# Minibinder substitutions against neurobeachin

The site on neurobeachin from Euthyneura poses a problem of mixed chemistry. Its helices present leucines and an isoleucine among threonines, serines and charged residues, so a binder has to cover greasy surface without stranding polar groups. Every structure and binding effect here is computed, not measured.

Target sequence: MSAPEEEASQEDIKTVKGILALKDNDELKFGLLIGLIELQQVSNKDVVDTVLYLLVAGDFDIESNFVIQDPQNVLHMLKLLEACPHTLQAEIWSVFTAMLKKSRRNLHACTDVGLITHALGLLATADEVTSVKLTVATDVLLALSCH

Starting binder: SKPLSPKQFEKVIERFMKKFEKFLKLYEKKVAEEDDDDDDDDDDDDDKKLAKKIMKQFSEGLDILQKAHAKRLKKQ

Computed backbone of the complex, before any changes:
Amino acid sequence: MSAPEEEASQEDIKTVKGILALKDNDELKFGLLIGLIELQQVSNKDVVDTVLYLLVAGDFDIESNFVIQDPQNVLHMLKLLEACPHTLQAEIWSVFTAMLKKSRRNLHACTDVGLITHALGLLATADEVTSVKLTVATDVLLALSCH
Amino acid sequence: SKPLSPKQFEKVIERFMKKFEKFLKLYEKKVAEEDDDDDDDDDDDDDKKLAKKIMKQFSEGLDILQKAHAKRLKKQ
């Protein structure tokens, strides 16, 4: 009979492709992606690729397209991380740290939105499962400090 | 998942206190090294603003962590 995915009712928001095709602002796109993560209807690869696509406004490439276009999307990414399992969080932080190291503009964008305070605030509510978040957040803070 | 114990959380705070001390030493070295170049004035001012923001954010974050620690000790 019917598959359990029938409770995810709107086709336009059931896939990454549908979400990215929307003409709404990026905050809504991050919010809908969070919904797919919570419903387990999106792969880790698709989450990472979509977050990066939104951050750099196009196909991410560590050599040719890695500059954050809208710094507010960093804050949307932080909210998304709260919905992610710790392994997915570690994947996102790893790529994001590499982006920060590639461009002083990315360091400024993250500092302007208060990334360090927000990341340390996440640690204030951390549990044992979030030890990966602590390590990745530490690496991000060191990357910011070494530019 | 379960909350960190007060002792575990204290170690998290100690780790970040050490990282903040390391950052302050690197900042002091960077400021001293940039003292001698006049044609970097705009870049120096921007770097000083950036470093001040980073220091402020670290300080605010550490305050949040210490207040959370104190709150956990009251529940114990």
């Amino acid at each position: 009979m019917s598959a359990p995915e029938e409770e995810a009712s709107q086709e336009d928001i059931k896939t990454v492709k549908g979400i990215l095709a929307l003409k709404d602002n990026d905050e809504l796109k991050f919010g809908l992606l969070i919904g797919l993560i919570e419903l387990q209807q999106v792969s880790n690869k698709d989450v990472v690729d979509t977050v990066l696509y939104l951050l750099v406004a196009g196909d991410f490439d560590i050599e040719s397209n890695f500059v954050i276009q809208d710094p507010q999307n960093v804050l949307h990414m932080l909210k998304l991380l709260e919905a992610c399992p710790h392994t997915l969080q570690a994947e996102i932080w790893s790529v994001f740290t590499a982006m920060l190291k590639k461009s002083r503009r990315n360091l400024h964008a993250c500092t302007d939105v208060g990334l360090i305070t927000h990341a340390l605030g996440l640690l204030a509510t951390a549990d044992e499962v979030t030890s990966v978040k602590l390590t990745v957040a530490t690496d991000v803070l060191l990357a910011l400090s070494c530019h | 998942s379960k909350p960190l114990s007060p002792k575990q959380f204290e170690k998290v705070i100690e780790r970040f206190m050490k990282k903040f001390e390391k950052f302050l030493k690197l900042y002091e070295k960077k400021v001293a090294e940039e003292d001698d170049d006049d044609d970097d004035d705009d870049d120096d001012d921007d770097d000083k603003k950036l470093a001040k923001k980073i220091m402020k954010q670290f300080s605010e974050g550490l305050d949040i962590l210490q207040k959370a620690h104190a709150k956990r000790l009251k529940k114990q």

The 76-residue binder has two helices joined by an acidic stretch. Residues numbered above 100 below are the target's; all others are the binder's. Each round modifies the parent, the best design so far.

## Round 1: Arg15→Met, Phe23→Ala

In helix 1, Arg15 grazes target Thr135 and Phe23 rests on Ser145. The variant is predicted to bind neither more nor less strongly than the parent, which stays. Met15 packs on Thr135 and Ala23 on Leu142, perhaps making up for the lost ring.

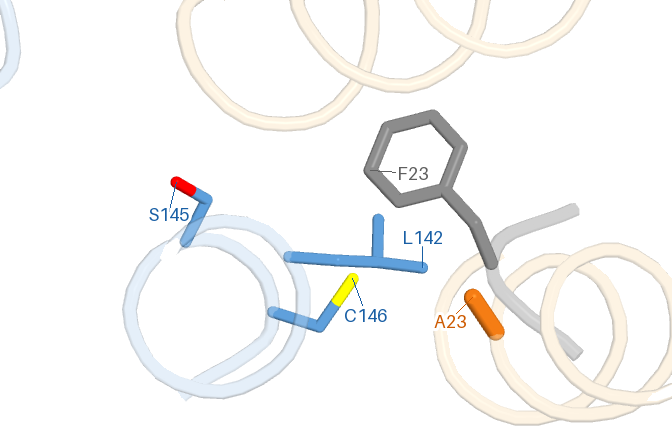
Phe23→Ala near Leu142, Ser145 and Cys146, with the old side chain gray, the new one orange and target residues blue. Only one of the repeated predictions is pictured each time, with dashes for its possible hydrogen bonds; only those that persist from model to model count as bonds in the text.

## Round 2: Ile54→Asn, Phe58→Asn

Both helix 2 residues touch target Ile116, and Phe58 also reaches Leu120 and Leu141. The pair seems to hurt predicted binding badly and is dropped. No reliable pose emerges, probably because polar amides find no hydrogen-bond partners on these hydrocarbon side chains.

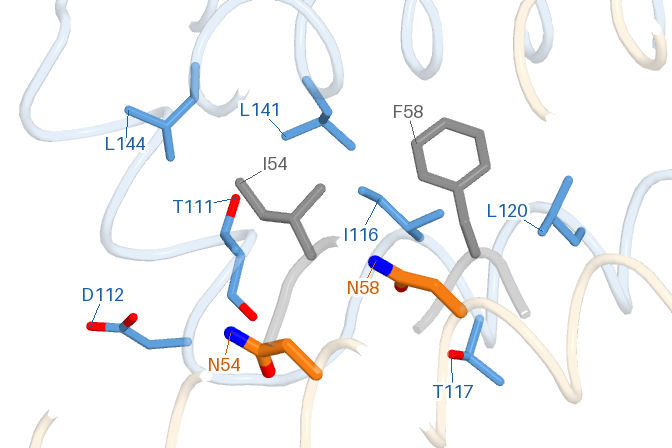
Ile54→Asn and Phe58→Asn near target Ile116, Leu120 and Leu141.

## Round 3: Pro6→Val, Arg72→Lys

Pro6, in helix 1, makes no lasting contact, while Arg72, in helix 2, hydrogen-bonds to the backbone of target Ala124. Predicted affinity rises, and the variant becomes the parent. Val6 is also out of contact, and Lys72 only brushes Ala124. Elsewhere, Arg15 gains a salt bridge to Asp139 and Leu26 meets Cys146, but the contacts at the substituted positions do not explain the gain.

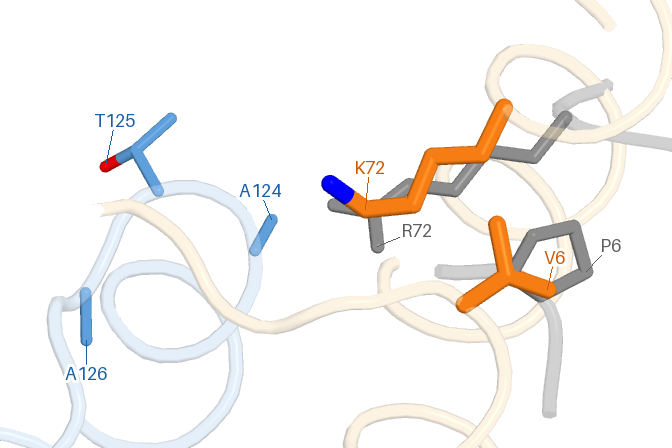
Arg72→Lys and Pro6→Val, with target Ala124, Thr125 and Ala126.

## Round 4: Phe16→Asn, Phe23→Thr, Leu65→Arg

Phe16 (helix 1) and Leu65 (helix 2) share target Leu120 and Leu123. Phe16 also touches Thr135 and Thr138, and Phe23 covers Leu142, Ser145 and Cys146. Per the model, the trio probably lowers affinity sharply, so the parent stands. The pose becomes uncertain, plausibly because polar groups, one charged, now face nonpolar surface.

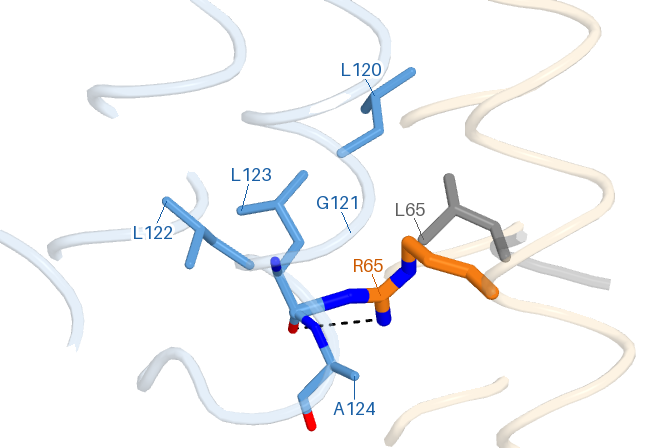
Leu65→Arg near target Leu120, Leu123 and Ala124.

## Round 5: Phe16→Ala, Leu26→Lys

Phe16 lies against target Leu120, Leu123, Thr135 and Thr138, and Leu26, farther along helix 1, against Cys146. The variant is modelled as a much stronger binder and takes over as parent.

Ala16 makes no lasting contact, but Val12 now reaches Leu123 and Lys72 bonds to the Ala124 backbone. Lys26 still packs on Cys146 and adds a hydrogen bond to its backbone, using both its hydrocarbon stem and its amine. Removing the ring may let the helices settle better, though either substitution could be responsible.

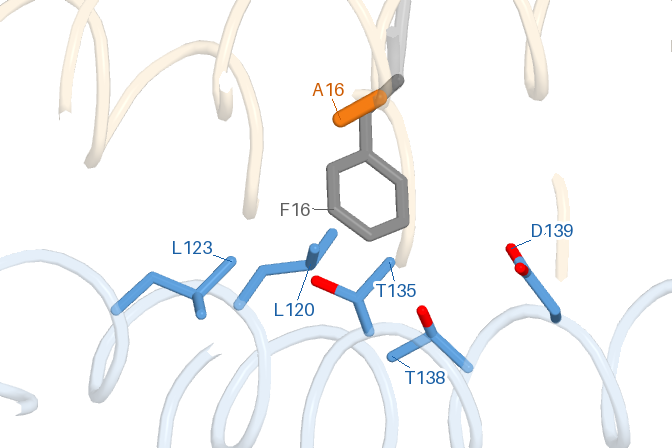
Phe16→Ala near target Leu120, Leu123, Thr135 and Thr138.

## Round 6: Lys2→Pro, Phe58→Leu, Ala68→Asn

Lys2, in the N-terminal loop, skims target Asp127 and Glu128. In helix 2, Phe58 packs on Ile116, Leu120 and Leu142, and Ala68 grazes Ala124. The set appears very damaging to predicted binding and is discarded. The model cannot place it with confidence. Leucine may underfill the ring's space, or asparagine may crowd Ala124.

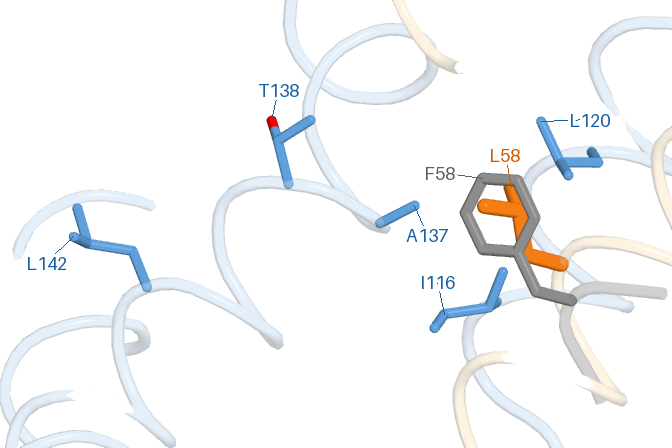
Phe58→Leu near target Ile116, Leu120 and Leu142.

## Round 7: Arg15→Leu, Lys26→Arg, Leu65→Arg

Arg15 touches target Thr135 and pairs with Asp139, Lys26 holds Cys146, and Leu65 covers Leu120 and Leu123. Predicted affinity falls steeply, and the parent is kept. There is no dependable pose. As in round 4, a charge facing the target's leucines is a likely cause, here compounded by the removal of a salt bridge partner.

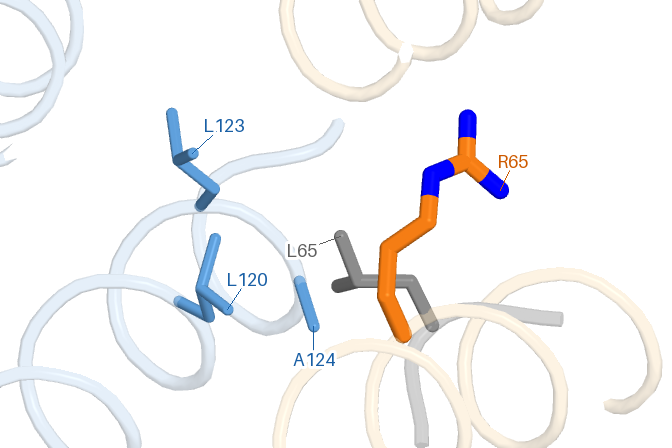
Leu65→Arg beside target Leu120, Leu123 and Ala124.

## Round 8: Lys19→Arg, Lys53→Phe

Lys19 (helix 1) leans on target Asp139, and Lys53 (helix 2) on Thr111. The model suggests that these substitutions greatly lower affinity, and neither is kept. Arg19 forms a salt bridge with Asp139 and Phe53 stays on Thr111, but hydrogen bonds from Asp46 to His108 and from Lys72 to Ala124 disappear. The bulkier side chains may shift the binder, so a new salt bridge does not guarantee a gain.

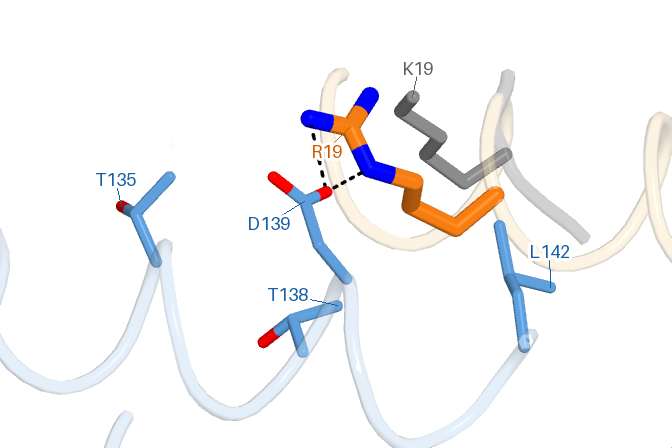
Lys19→Arg near target Thr135, Thr138, Asp139 and Leu142.

## Round 9: Leu50→Ile, Phe58→Ile

In helix 2, Leu50 spans target Leu107, His108, Thr111 and Ser145, while Phe58 spans Ile116, Leu120 and Leu142. The variant is predicted to be the weaker binder and is set aside. Ile50 retains only Leu107 and His108, Ile58 only Leu142, and the Arg15 salt bridge goes. Isoleucine is hydrophobic too, but it branches close to the backbone and apparently cannot fill the same space.

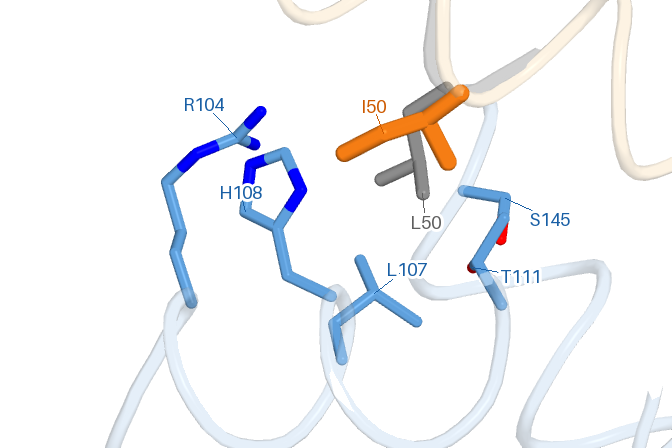
Leu50→Ile near target Leu107, His108, Thr111 and Ser145.

## Round 10: Asp35→Glu, Ala51→Met, Glu60→Ser

Asp35, in the connecting loop, has no steady partner. In helix 2, Ala51 just reaches target Ser145 and Glu60 just reaches Thr117. The set seems to help predicted binding and becomes the parent. Met51 packs on Ser145 and Cys146, while Glu35 and Ser60 add no contact. A long, flexible side chain filling a gap is the simplest explanation, although it is not tested alone.

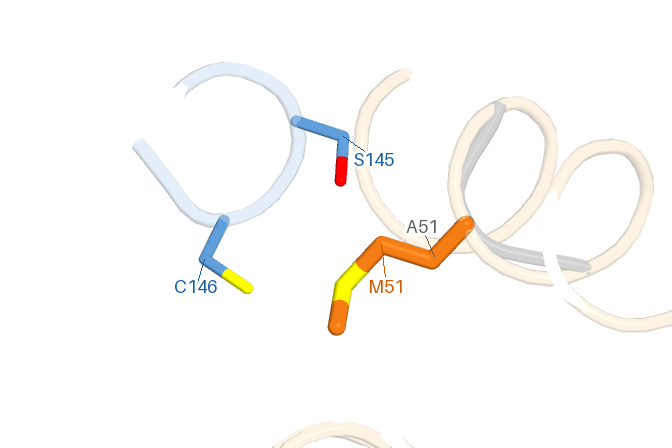
Ala51→Met beside target Ser145 and Cys146.

## Round 11: Ala16→Phe, Leu50→Val, Ser59→Ala

Ala16 and Ser59 (helix 2) lack steady contacts, while Leu50 touches target Leu107, His108, Thr111 and Ser145. Computed affinity falls, leaving the parent in place. Phe16 regains its former partners, but Val12 leaves Leu123 and Leu4 loses a backbone hydrogen bond to Ala126. Val50 gives up His108 and Thr111, and Ala59 touches nothing. The ring may displace helix 1, and valine may be too short.

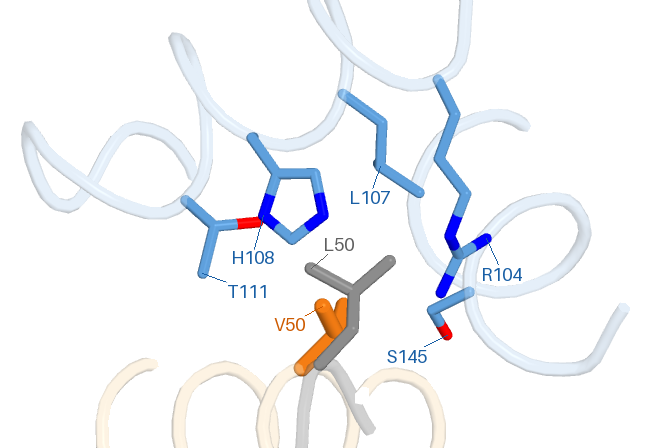
Leu50→Val near target Leu107, His108, Thr111 and Ser145.

## Round 12: Asp47→Gln, Ser59→Ala

Asp47, in helix 2, forms a salt bridge with target Arg104, and Ser59 has no partner. Per the model, the pair probably leaves affinity about the same, and it is not adopted. Gln47 hydrogen-bonds to the backbone of Ser145 and Cys146 instead, apparently an even trade. Ala59 remains out of contact, making it an unlikely cause of the loss in round 11.

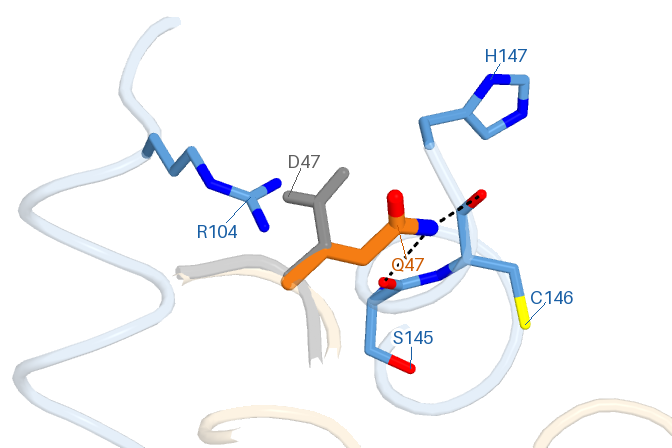
Asp47→Gln near target Arg104, Ser145 and Cys146.

## Round 13: Gly61→Ser, Ala68→Lys

In helix 2, Gly61 lightly touches target Thr117 and Leu120, and Ala68 does the same at Ala124. The variant is predicted to be a far weaker binder and is dropped. It has no convincing pose. Small residues may mark places where the helix runs too close to the target to admit anything larger.

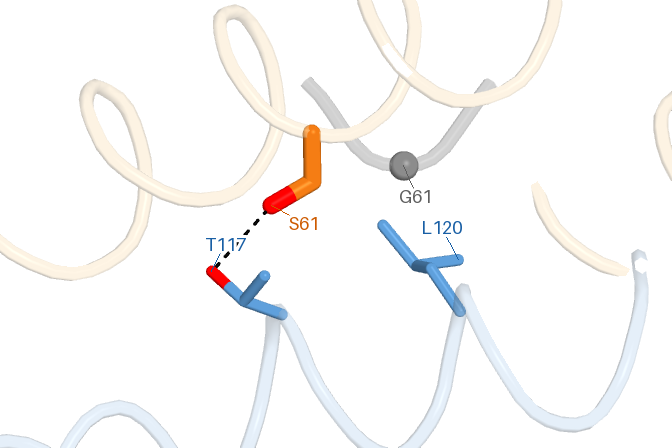
Gly61→Ser beside target Thr117 and Leu120.

## Round 14: Lys2→Pro, Lys29→Ala, Asp42→Glu

Lys2 brushes target Asp127 and Glu128, while Lys29 (helix 1) and Asp42 (helix 2) make no lasting contact. The set looks neutral for predicted binding, so the parent stays. Pro2 keeps the same glancing contacts, and Ala29 and Glu42 gain none. Tolerance of Pro2 suggests that the loss in round 6 comes from position 58 or 68.

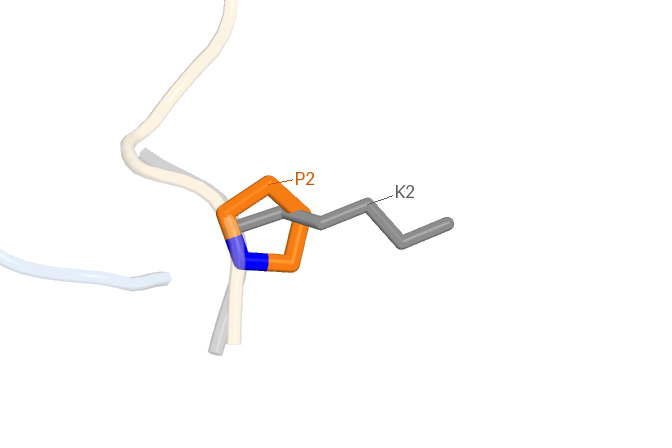
Lys2→Pro, with no target residue close enough to draw.

## Round 15: Val12→Lys, Ala16→Phe, Leu50→Val

Val12, in helix 1, packs on target Leu123, Ala16 is free, and Leu50 touches Leu107, His108, Thr111 and Ser145. Predicted affinity drops, and nothing is carried forward. Lys12 trades Leu123 for hydrogen bonds to Ser131 and Thr135. Phe16 and Val50 repeat their round 11 contacts, and Leu4 again loses Ala126. The shared pair is the likely cause, but its members cannot be separated.

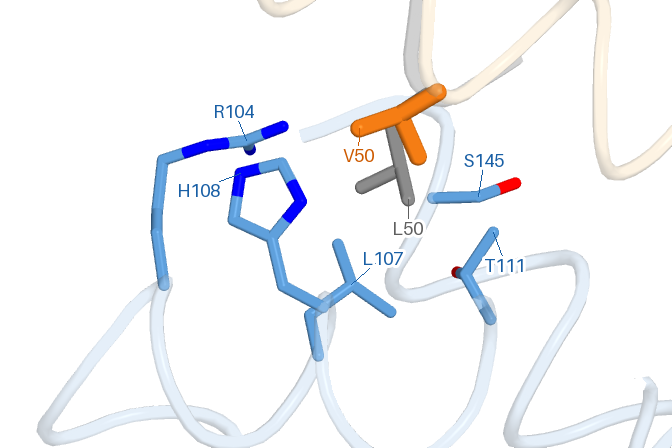
Leu50→Val beside target Leu107, His108, Thr111 and Ser145.

## Round 16: Arg15→Thr, Phe23→Val

Arg15 engages target Thr135 and Asp139, and Phe23 covers Leu142 and Cys146. The model indicates a large loss of affinity, so the parent is retained. Thr15 loses contact, Val23 keeps only Leu142, and Met51 slips off Ser145. Round 1 tolerates methionine and alanine here, so ring loss alone is an incomplete explanation. Threonine and valine are poorer helix formers, and this parent has a salt bridge to lose.

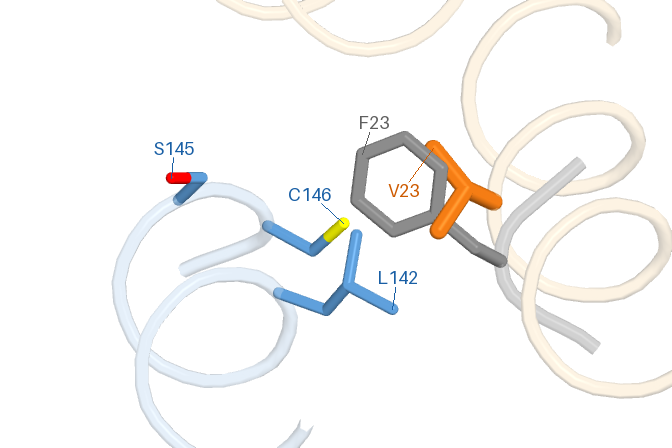
Phe23→Val near target Leu142, Ser145 and Cys146.

## Round 17: Leu62→Gly, Leu65→Ala

In helix 2, Leu62 grazes target Leu120, and Leu65 packs on Leu120 and Leu123. The variant is expected to be much the weaker binder and is discarded. No trustworthy pose remains. Alanine probably leaves the target's leucines uncovered, while glycine may loosen the helix.

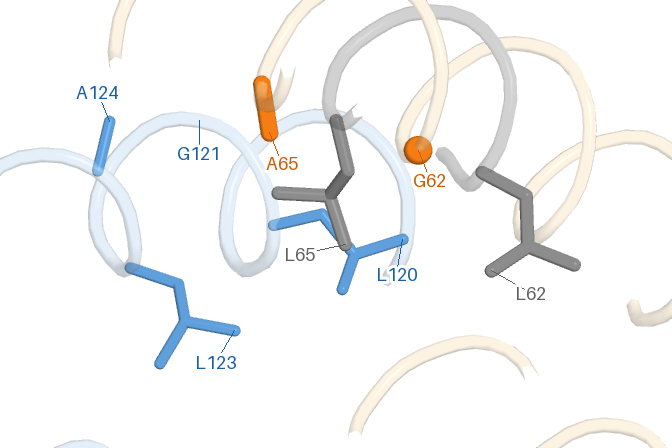
Leu65→Ala and Leu62→Gly near target Leu120, Leu123 and Ala124.

## Round 18: Leu4→Val, Gln8→Asp, Phe23→His

Leu4, in the N-terminal loop, bonds backbone to backbone with target Ala126 and packs on Glu128. Gln8 (helix 1) skims Glu128, and Phe23 covers Leu142 and Cys146. The set seems to hurt predicted binding severely and is not kept. The pose is uncertain. Asp8 could be repelled by Asp127 and Glu128, and histidine is a more polar partner for Leu142.

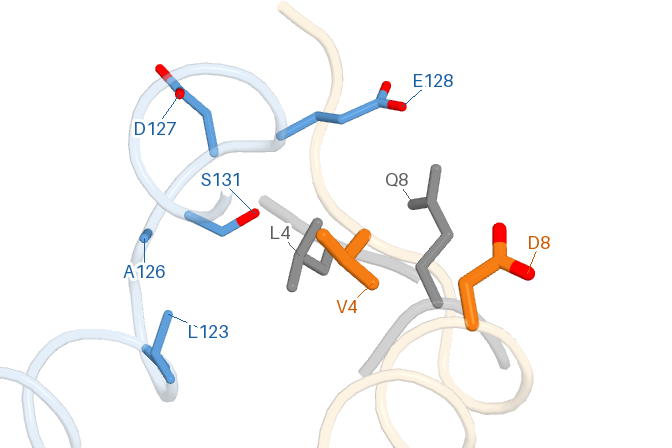
Leu4→Val and Gln8→Asp, laid onto the parent's pose, near target Ala126, Asp127 and Glu128.

## Round 19: Lys19→Met, Asp46→Glu

Lys19 rests on target Asp139, and Asp46, in helix 2, hydrogen-bonds to His108. Predicted affinity stays about level, and the parent stands. Met19 spreads across Thr135, Thr138, Asp139 and Leu142, while Glu46 loses His108 and Leu4 loses its Ala126 bond. The added packing may offset the lost hydrogen bonds.

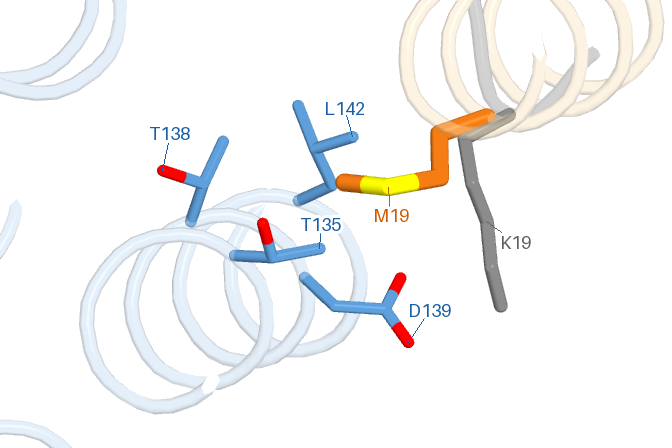
Lys19→Met near target Thr135, Thr138, Asp139 and Leu142.

## The resulting design

The best design comes from round 10 and carries Pro6→Val, Phe16→Ala, Leu26→Lys, Asp35→Glu, Ala51→Met, Glu60→Ser and Arg72→Lys. It is predicted to bind far better than the starting design, with a confidently modelled interface.

Final binder: SKPLSVKQFEKVIERAMKKFEKFLKKYEKKVAEEEDDDDDDDDDDDDKKLMKKIMKQFSSGLDILQKAHAKKLKKQ

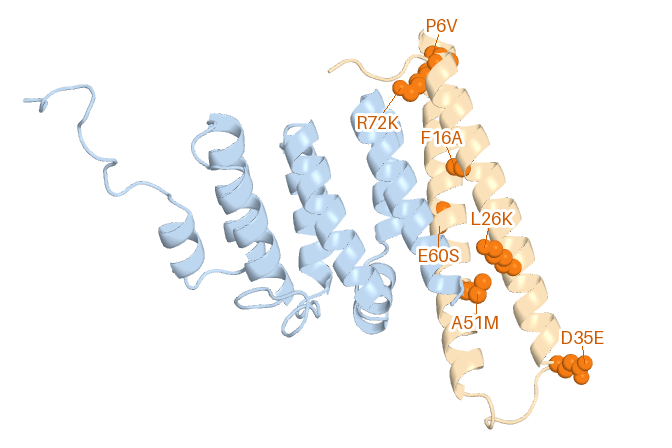
The whole final complex, with the target pale blue, the binder pale orange and side chains that differ from the start as orange spheres.

## What this target wants from a binder

The predictions favor a hydrophobic face on helix 2: Leu50 on target Leu107, His108 and Thr111; Met51 on Ser145 and Cys146; Ile54 and Phe58 on Ile116; and Phe58 and Leu65 on Leu120. Shape appears to matter, since even variants with other hydrophobic residues at 50 or 58 fare worse.

On helix 1, they favor a small Ala16, with Val12 on target Leu123, Phe23 on Leu142 and Lys26 on Cys146. Polar contacts border this packing: Arg15 with Asp139, Asp46 with His108, Asp47 with Arg104, and Leu4, Gln57 and Lys72 with the target backbone. Positions 46 and 47 seem able to give up their partners when other contacts compensate.

The predictions argue against polar or charged residues at 54, 58 and 65, shortening 50 or 65, enlarging 61 or 68, and the combinations of Arg19 with Phe53 and Thr15 with Val23. Because substitutions are made in groups, each single-position preference is an inference.